The target was a Rathayibacter protein of the polyketide cyclase / dehydrase and lipid transport family: MTLFESRPVGVVIDVPASEVYDFVIDPANLPLWAEGLASASVEEVDGRWFADSPMGRVEVRFAPRNPFGVADHVVTLPDGSSVDNPLRILVNGDGAEVAFTVRRRPGMSLDDWDDDCARVAADLETLRLLLEGGRAPAQG

The starting design was a 66-residue minibinder: SRRRPNLRELLRRILAAHREVRAAGRPARVVLTFEGVDTEFTLEPEHSIRDLVRIAIAVLDHVERN

Structure prediction before any mutation:
């Protein structure tokens, strides 16, 4: 039996969950918030999405659109290996709760794992700022 | 509302400019024209993406006031 240490990282966003979900699962949006995954651009080639990342040119594949807020995605590295990233967009009142599970994979030091968690937390904060900043600025 | 697509477009432009600033290794003064409104700001190589999002929001707020 193989079990990895796990750390939840999350953010609460004052934007409806359906809107957060629609934004997050669109790979074209990755450069706007996911700095650790898409540092400059993404490109669609025949329905497949590729990102220029600190790890090289990677392929990103999201779970199919679904009514459960599942935004899990698989990142395929240039060497052909892959990383699963569990990501969920949950309803929280009139807003959204974003939950990202960061696992300590084989070969990760504690410092590497802490840095990964910090990068995810920073990306989620970017996501919050961007989506909340896109709301109408005045209440009427 | 045009705010959400406008913010995304402004951020894309600012990210592209920041890549050049980071490559050059020194700050640059940028004048960005959006919907006929000029906004001036400084980009630094050290700016994080969160800093750039905040700049984009400030630019959009300025554009919407004018």
């Amino acid at each position: 039996m193989t079990l990895f240490e796990s750390r939840p990282v999350g953010v609460v966003i004052d934007v409806p969950a359906s809107e957060v979900y629609d934004f997050v699962i669109d790979p074209a949006n990755l450069p706007l918030w996911a700095e650790g995954l898409a540092s400059a651009s993404v490109e669609e080639v025949d329905g497949r999405w590729f990102a220029d990342s600190p790890m090289g040119r990677v392929e990103v594949r999201f779970a199919p659109r679904n009514p459960f807020g599942v935004a899990d995605h698989v990142v395929t590295l240039p060497d052909g290996s892959s990383v699963d990233n569990p990501l969920r967009i949950l309803v929280n009142g009139d807003g959204a709760e974003v939950a990202f599970t960061v696992r300590r994979r084989p070969g990760m030091s504690l410092d590497d794992w802490d840095d990964d968690c910090a990068r995810v937390a920073a990306d989620l904060e970017t996501l919050r700022l961007l989506l909340e900043g896109g709301r109408a600025p005045a209440q009427g | 509302s045009r705010r959400r697509p406008n913010l995304r477009e402004l951020l894309r432009r600012i990210l592209a400019a920041h890549r050049e600033v980071r490559a050059a290794g020194r700050p640059a003064r940028v004048v960005l024209t959006f919907e006929g409104v000029d906004t001036e700001f400084t980009l630094e190589p050290e700016h994080s993406i969160r800093d750039l999002v905040r700049i984009a929001i400030a630019v959009l707020d300025h554009v919407e006031r004018n």

The site centred on two helical stretches of the target, one carrying Leu32 and the other Thr126, Leu129 and Leu130, with loops alongside. The binder covered this largely nonpolar patch with Leu7, Leu11 and Leu15 from its first helix, and Ile49 and Val53 from its second.

All structures and binding changes here were computed, not observed. Each trial made one replacement in the template, the best design up to that point.

## Trial 1: R8V

Binder Arg8, in the first helix, lay against target Phe23 and Leu32. According to the model, R8V likely enhanced binding greatly, and it entered the template. Valine only grazed those residues, while the binder's N-terminus rearranged its hydrogen bonds around target Arg135 and Ala136. Removing a bulky, charged group from a greasy surface may explain the gain.

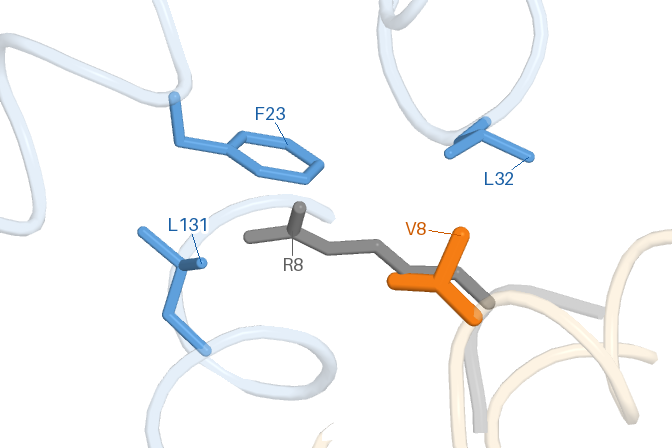
R8V beside target Phe23, Leu32 and Leu131, with the old side chain gray, the new one orange and target residues blue. In every panel, a dashed line is a polar contact in that particular model; the text goes by what most predictions agree on, which may be fewer bonds.

## Trial 2: R2F

Binder Arg2 touched target Ala136, and their backbones shared a hydrogen bond. Introducing R2F impaired predicted binding, so arginine stayed. Phenylalanine kept both contacts, but its neighbour Arg3 lost a salt bridge to target Glu19, suggesting an indirect cost.

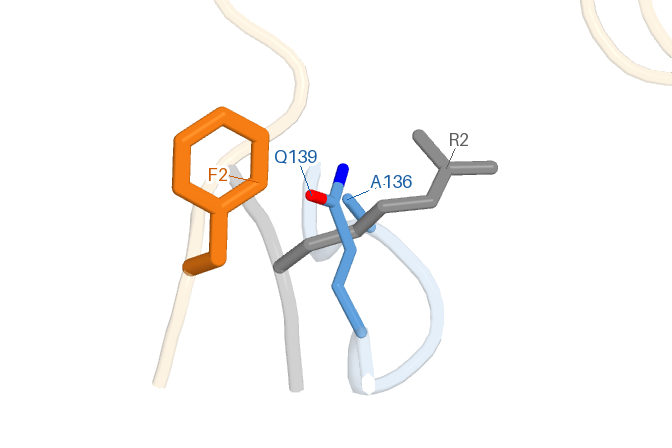
R2F beside target Ala136 and Gln139.

## Trial 3: R54L

Binder Arg54, in the second helix, rested on target Leu129. R54L likely left complex formation unaffected and was not kept. The shorter leucine hardly reached Leu129, so that contact probably mattered little.

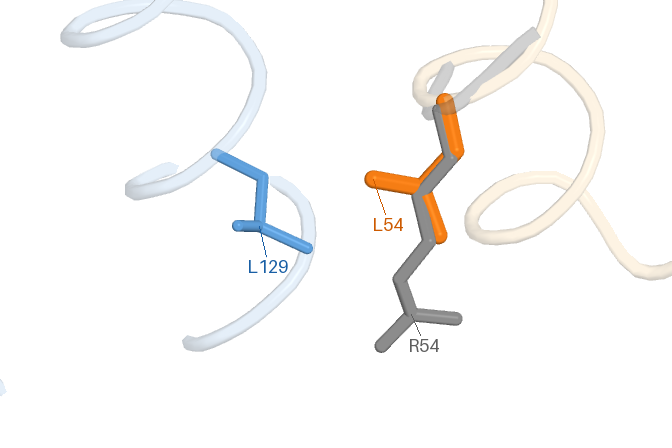
R54L beside target Leu129.

## Trial 4: I49R

Binder Ile49, at the start of the second helix, touched target Leu32, Glu35 and Thr126. The binder bearing I49R was predicted to stick better than the template, and replaced it. Arginine kept those contacts, added target Trp33 and hydrogen-bonded to the target backbone at Pro31, Ala38 and Ser39. Its longer reach toward the loop plausibly helped.

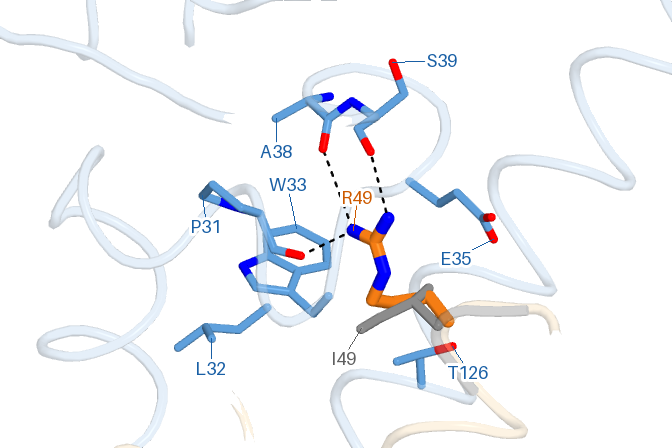
I49R among target Pro31, Leu32, Trp33, Glu35, Ala38, Ser39 and Thr126.

## Trial 5: V53R

Binder Val53 nestled against target Leu129 and Leu130. Modelled binding of the V53R variant was far weaker than the template's, and valine stayed. Arginine hydrogen-bonded to target Thr126 but left both leucines, and the binder shifted. A long, charged side chain probably could not fit this nonpolar spot.

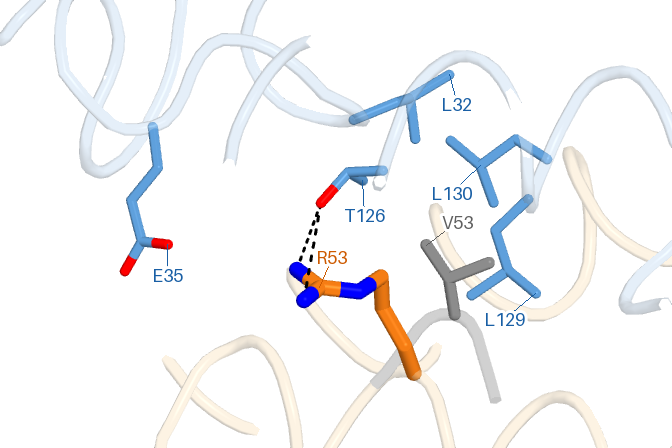
V53R near target Thr126, Leu129 and Leu130.

## Trial 6: S48Y

Binder Ser48, in the loop before the second helix, brushed target Glu35. Next to the template, S48Y was predicted to bind far worse and was dropped. Tyrosine made similarly faint contact, while binder Arg12, Arg19 and Arg49 lost hydrogen bonds to the target. Serine often caps a helix, so losing a cap or adding bulk may have unsettled the interface.

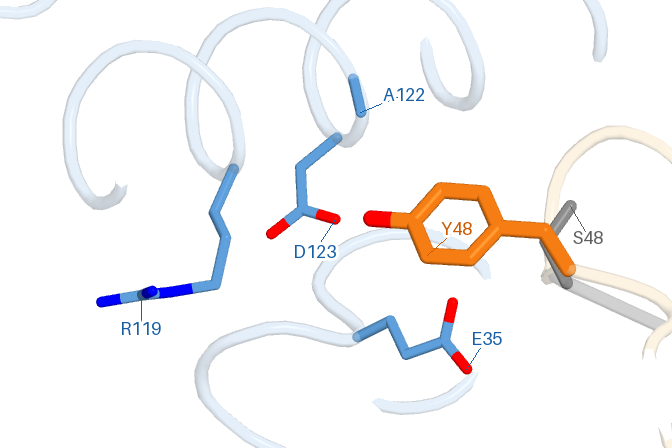
S48Y near target Glu35, Arg119, Ala122 and Asp123.

## Trial 7: D51E

Binder Asp51, in the second helix, made no lasting contact with the target. By the model's account, D51E likely had no effect on binding, and the template stood. Glutamate also stayed clear of the target and preserved the charge, presumably changing little.

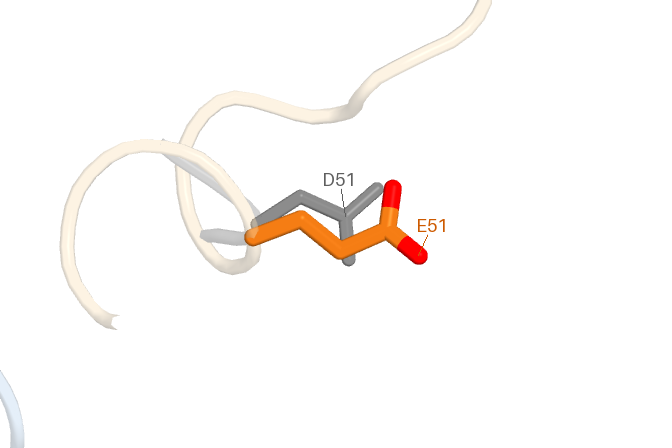
D51E, with no target residue close enough to draw.

## Trial 8: R49Y

Binder Arg49 hydrogen-bonded to the target backbone at Pro31, Ala38 and Ser39. Once introduced, R49Y severely impaired computed binding and was discarded. Tyrosine traded those bonds for one to the backbone of target Leu32, and binder Leu7 and Leu11 lost nonpolar contacts. The rigid ring may have pried the first helix out of place.

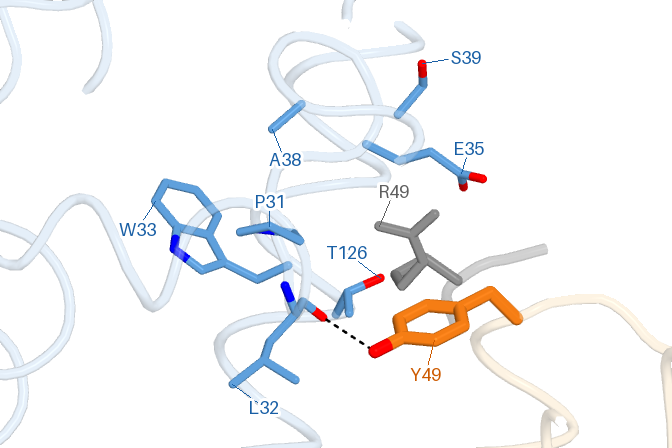
R49Y among target Pro31, Leu32, Glu35, Ala38, Ser39 and Thr126.

## Trial 9: R50K

Binder Arg50 lay along target Glu125 and Leu129. R50K likely made no difference to complex formation, so arginine remained. Lysine touched the same residues, suggesting that either long, positive side chain could serve.

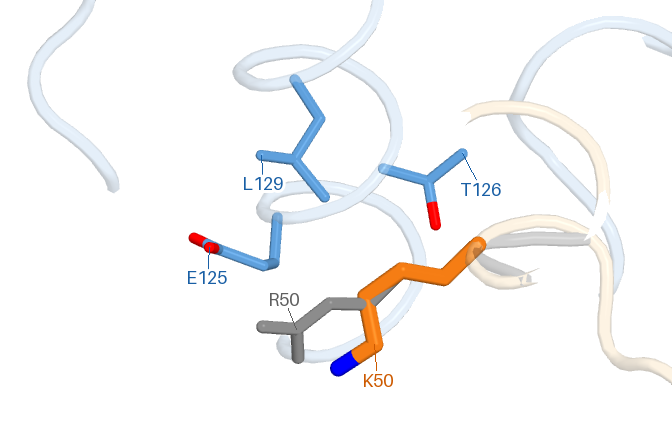
R50K beside target Glu125, Thr126 and Leu129.

## Trial 10: R54K

Binder Arg54 still leaned on target Leu129. With R54K, the binder was expected to stick about as well as the template, which was retained. Lysine preserved both contact and charge, the likely reason for the tie.

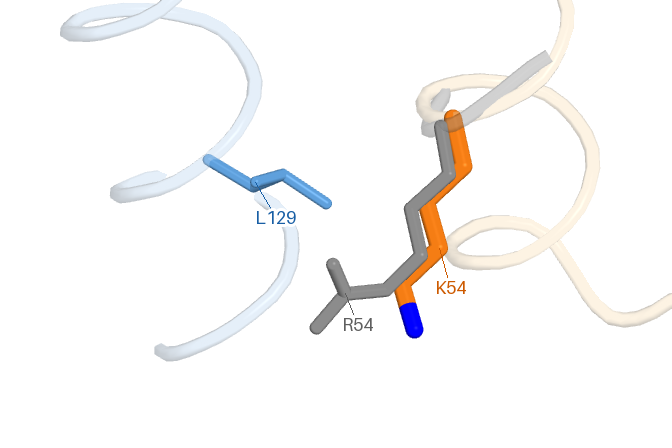
R54K beside target Leu129.

## Trial 11: R54Q

This replacement removed the charge of binder Arg54, next to target Leu129. Predicted binding of R54Q was on par with the template's, and it was not adopted. Glutamine only skimmed Leu129, implying that neither charge nor close contact was needed.

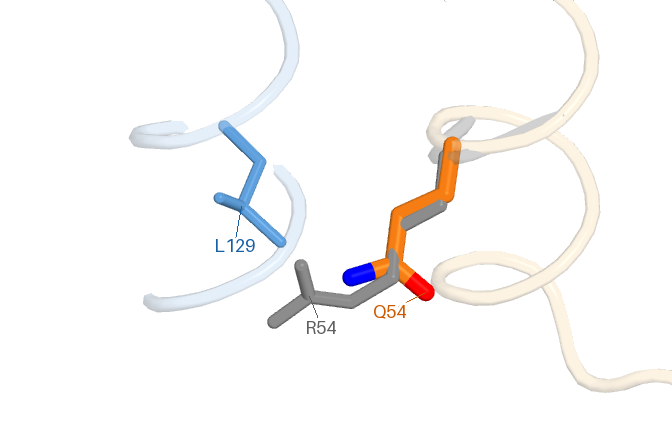
R54Q beside target Leu129.

## Trial 12: L15R

Binder Leu15, in the first helix, sat against target Leu32. Compared with the template, L15R bound far worse in the model and was set aside. Arginine still touched Leu32 and hydrogen-bonded to the backbone of target Pro31 and Ala40, but binder Val8, Arg12 and Arg19 all lost contacts. It seemingly made its bonds at its neighbours' expense.

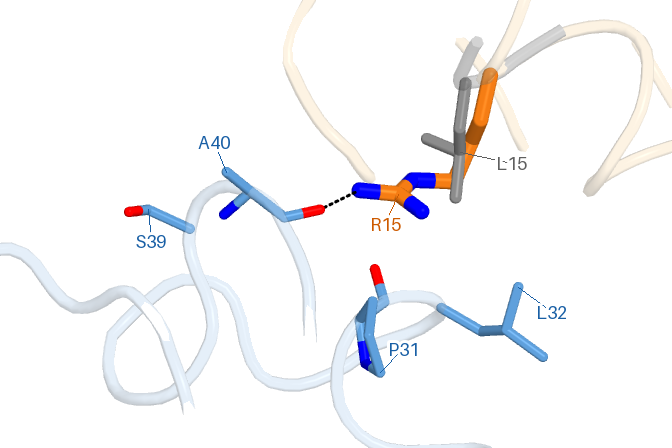
L15R near target Pro31, Leu32, Ser39 and Ala40.

## Trial 13: R4T

Binder Arg4 ran along target Gly134, Arg135 and Ala136 and hydrogen-bonded to the backbone of Gly133. The model indicated that R4T likely did not alter binding, so the template stood. Threonine bonded only to the Gly134 backbone, while binder Arg3 engaged Gly133 through Arg135, perhaps compensating.

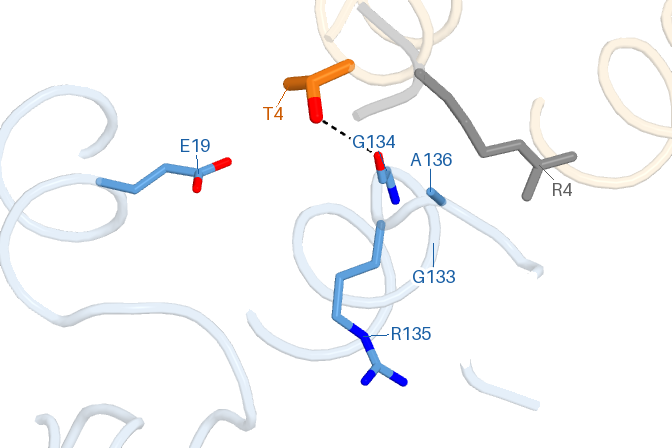
R4T near target Glu19 and Gly133 through Ala136.

## Trial 14: R12M

Binder Arg12 touched target Leu32 and hydrogen-bonded to target Asn29 and the Ala28 backbone. Placed in this binder, R12M weakened predicted binding and was not kept. Methionine retained only the Leu32 contact, probably losing out because its side chain cannot donate hydrogen bonds.

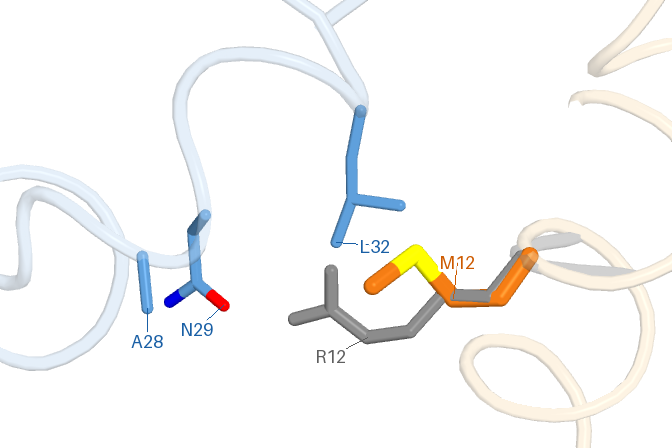
R12M beside target Ala28, Asn29 and Leu32.

## Trial 15: R54E

This replacement reversed the charge of binder Arg54, which touched target Leu129. R54E likely left complex formation much as it was, and arginine stayed. Glutamate scarcely met Leu129, again suggesting a peripheral position indifferent to charge.

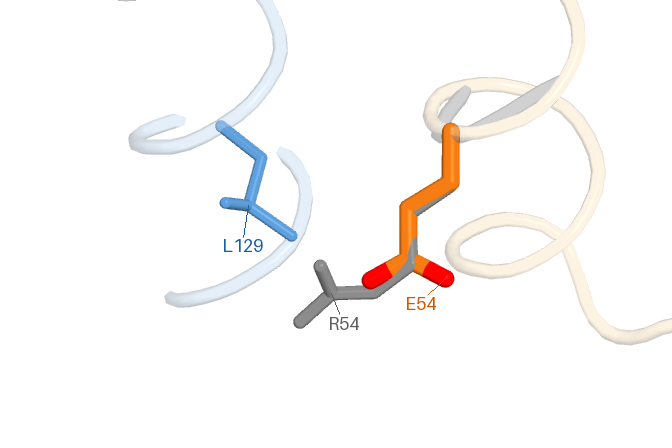
R54E beside target Leu129.

## Trial 16: R4L

Binder Arg4 still contacted target Gly133 through Ala136. The binder carrying R4L was predicted to stick better and became the template. Leucine kept the backbone hydrogen bond with target Gly134 and reached target Leu131. Binder Arg3 gained contacts much as it had with R4T, so the new hydrophobic contact was the likelier source of the improvement.

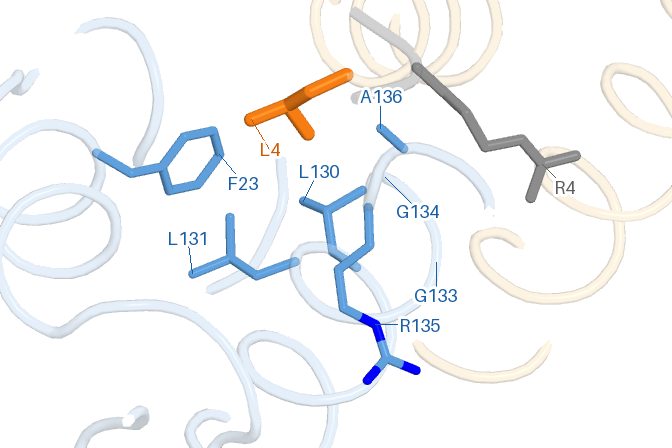
R4L near target Phe23, Leu130, Leu131 and Gly134.

## Trial 17: R49L

In this template, binder Arg49 formed a salt bridge with target Glu35 and hydrogen bonds to the Pro31 and Ser39 backbone. Computed binding of R49L roughly matched the template's, and arginine remained. Leucine gave up those bonds but fitted against target Leu32 through Glu35, Ala38 and Thr126. Broader nonpolar contact apparently made up the difference.

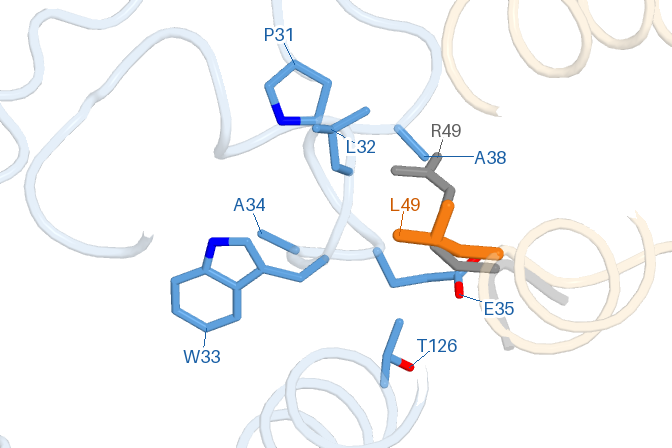
R49L among target Leu32, Trp33, Ala34, Glu35, Ala38 and Thr126.

## Trial 18: R3W

Binder Arg3 touched target Gly134 and hydrogen-bonded to the backbone on either side, at Gly133 and Arg135. Set against the template, R3W was predicted to bind worse and was dropped. Tryptophan lay against target Gly134 and Pro137, which probably did not repay the lost hydrogen bonds.

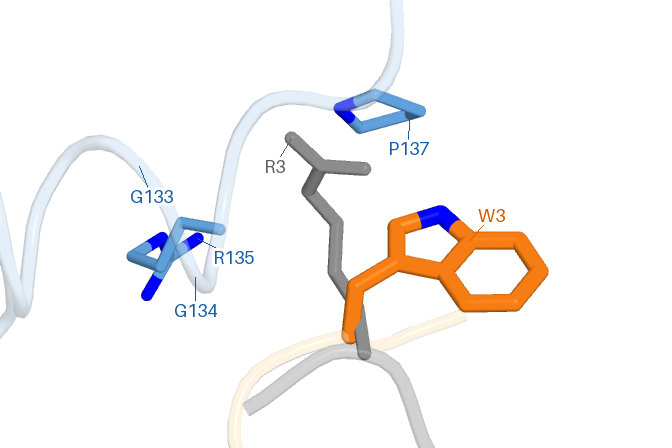
R3W beside target Gly133, Gly134, Arg135 and Pro137.

## What the target wanted

The best design combined R4L, R8V and I49R, and was predicted to bind far better than the start: SRRLPNLVELLRRILAAHREVRAAGRPARVVLTFEGVDTEFTLEPEHSRRDLVRIAIAVLDHVERN

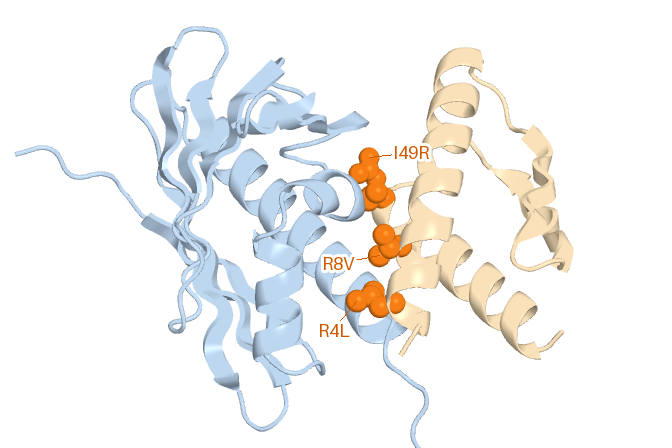
The final complex, with the target pale blue, the binder pale orange and side chains that differ from the start as orange spheres.

The predictions favored a nonpolar centre, with binder Leu7, Val8, Leu11, Leu15 and Val53 covering target Leu32, Leu129 and Leu130, and binder Leu4 extending the patch to target Leu131. At the rim, they favored hydrogen-bond donors, with binder Arg3 and Arg12 reaching the target backbone. Binder position 49 suited a flexible, nonaromatic side chain, either arginine or leucine. Positions 50 and 51 accepted conservative replacements, and 54 tolerated everything tried.

The predictions most strongly disfavored arginine at binder positions 8, 15 and 53, even where it added hydrogen bonds, and tyrosine at 48 or 49. Aromatic rings at 2 or 3 and methionine at 12 carried smaller but clear predicted costs.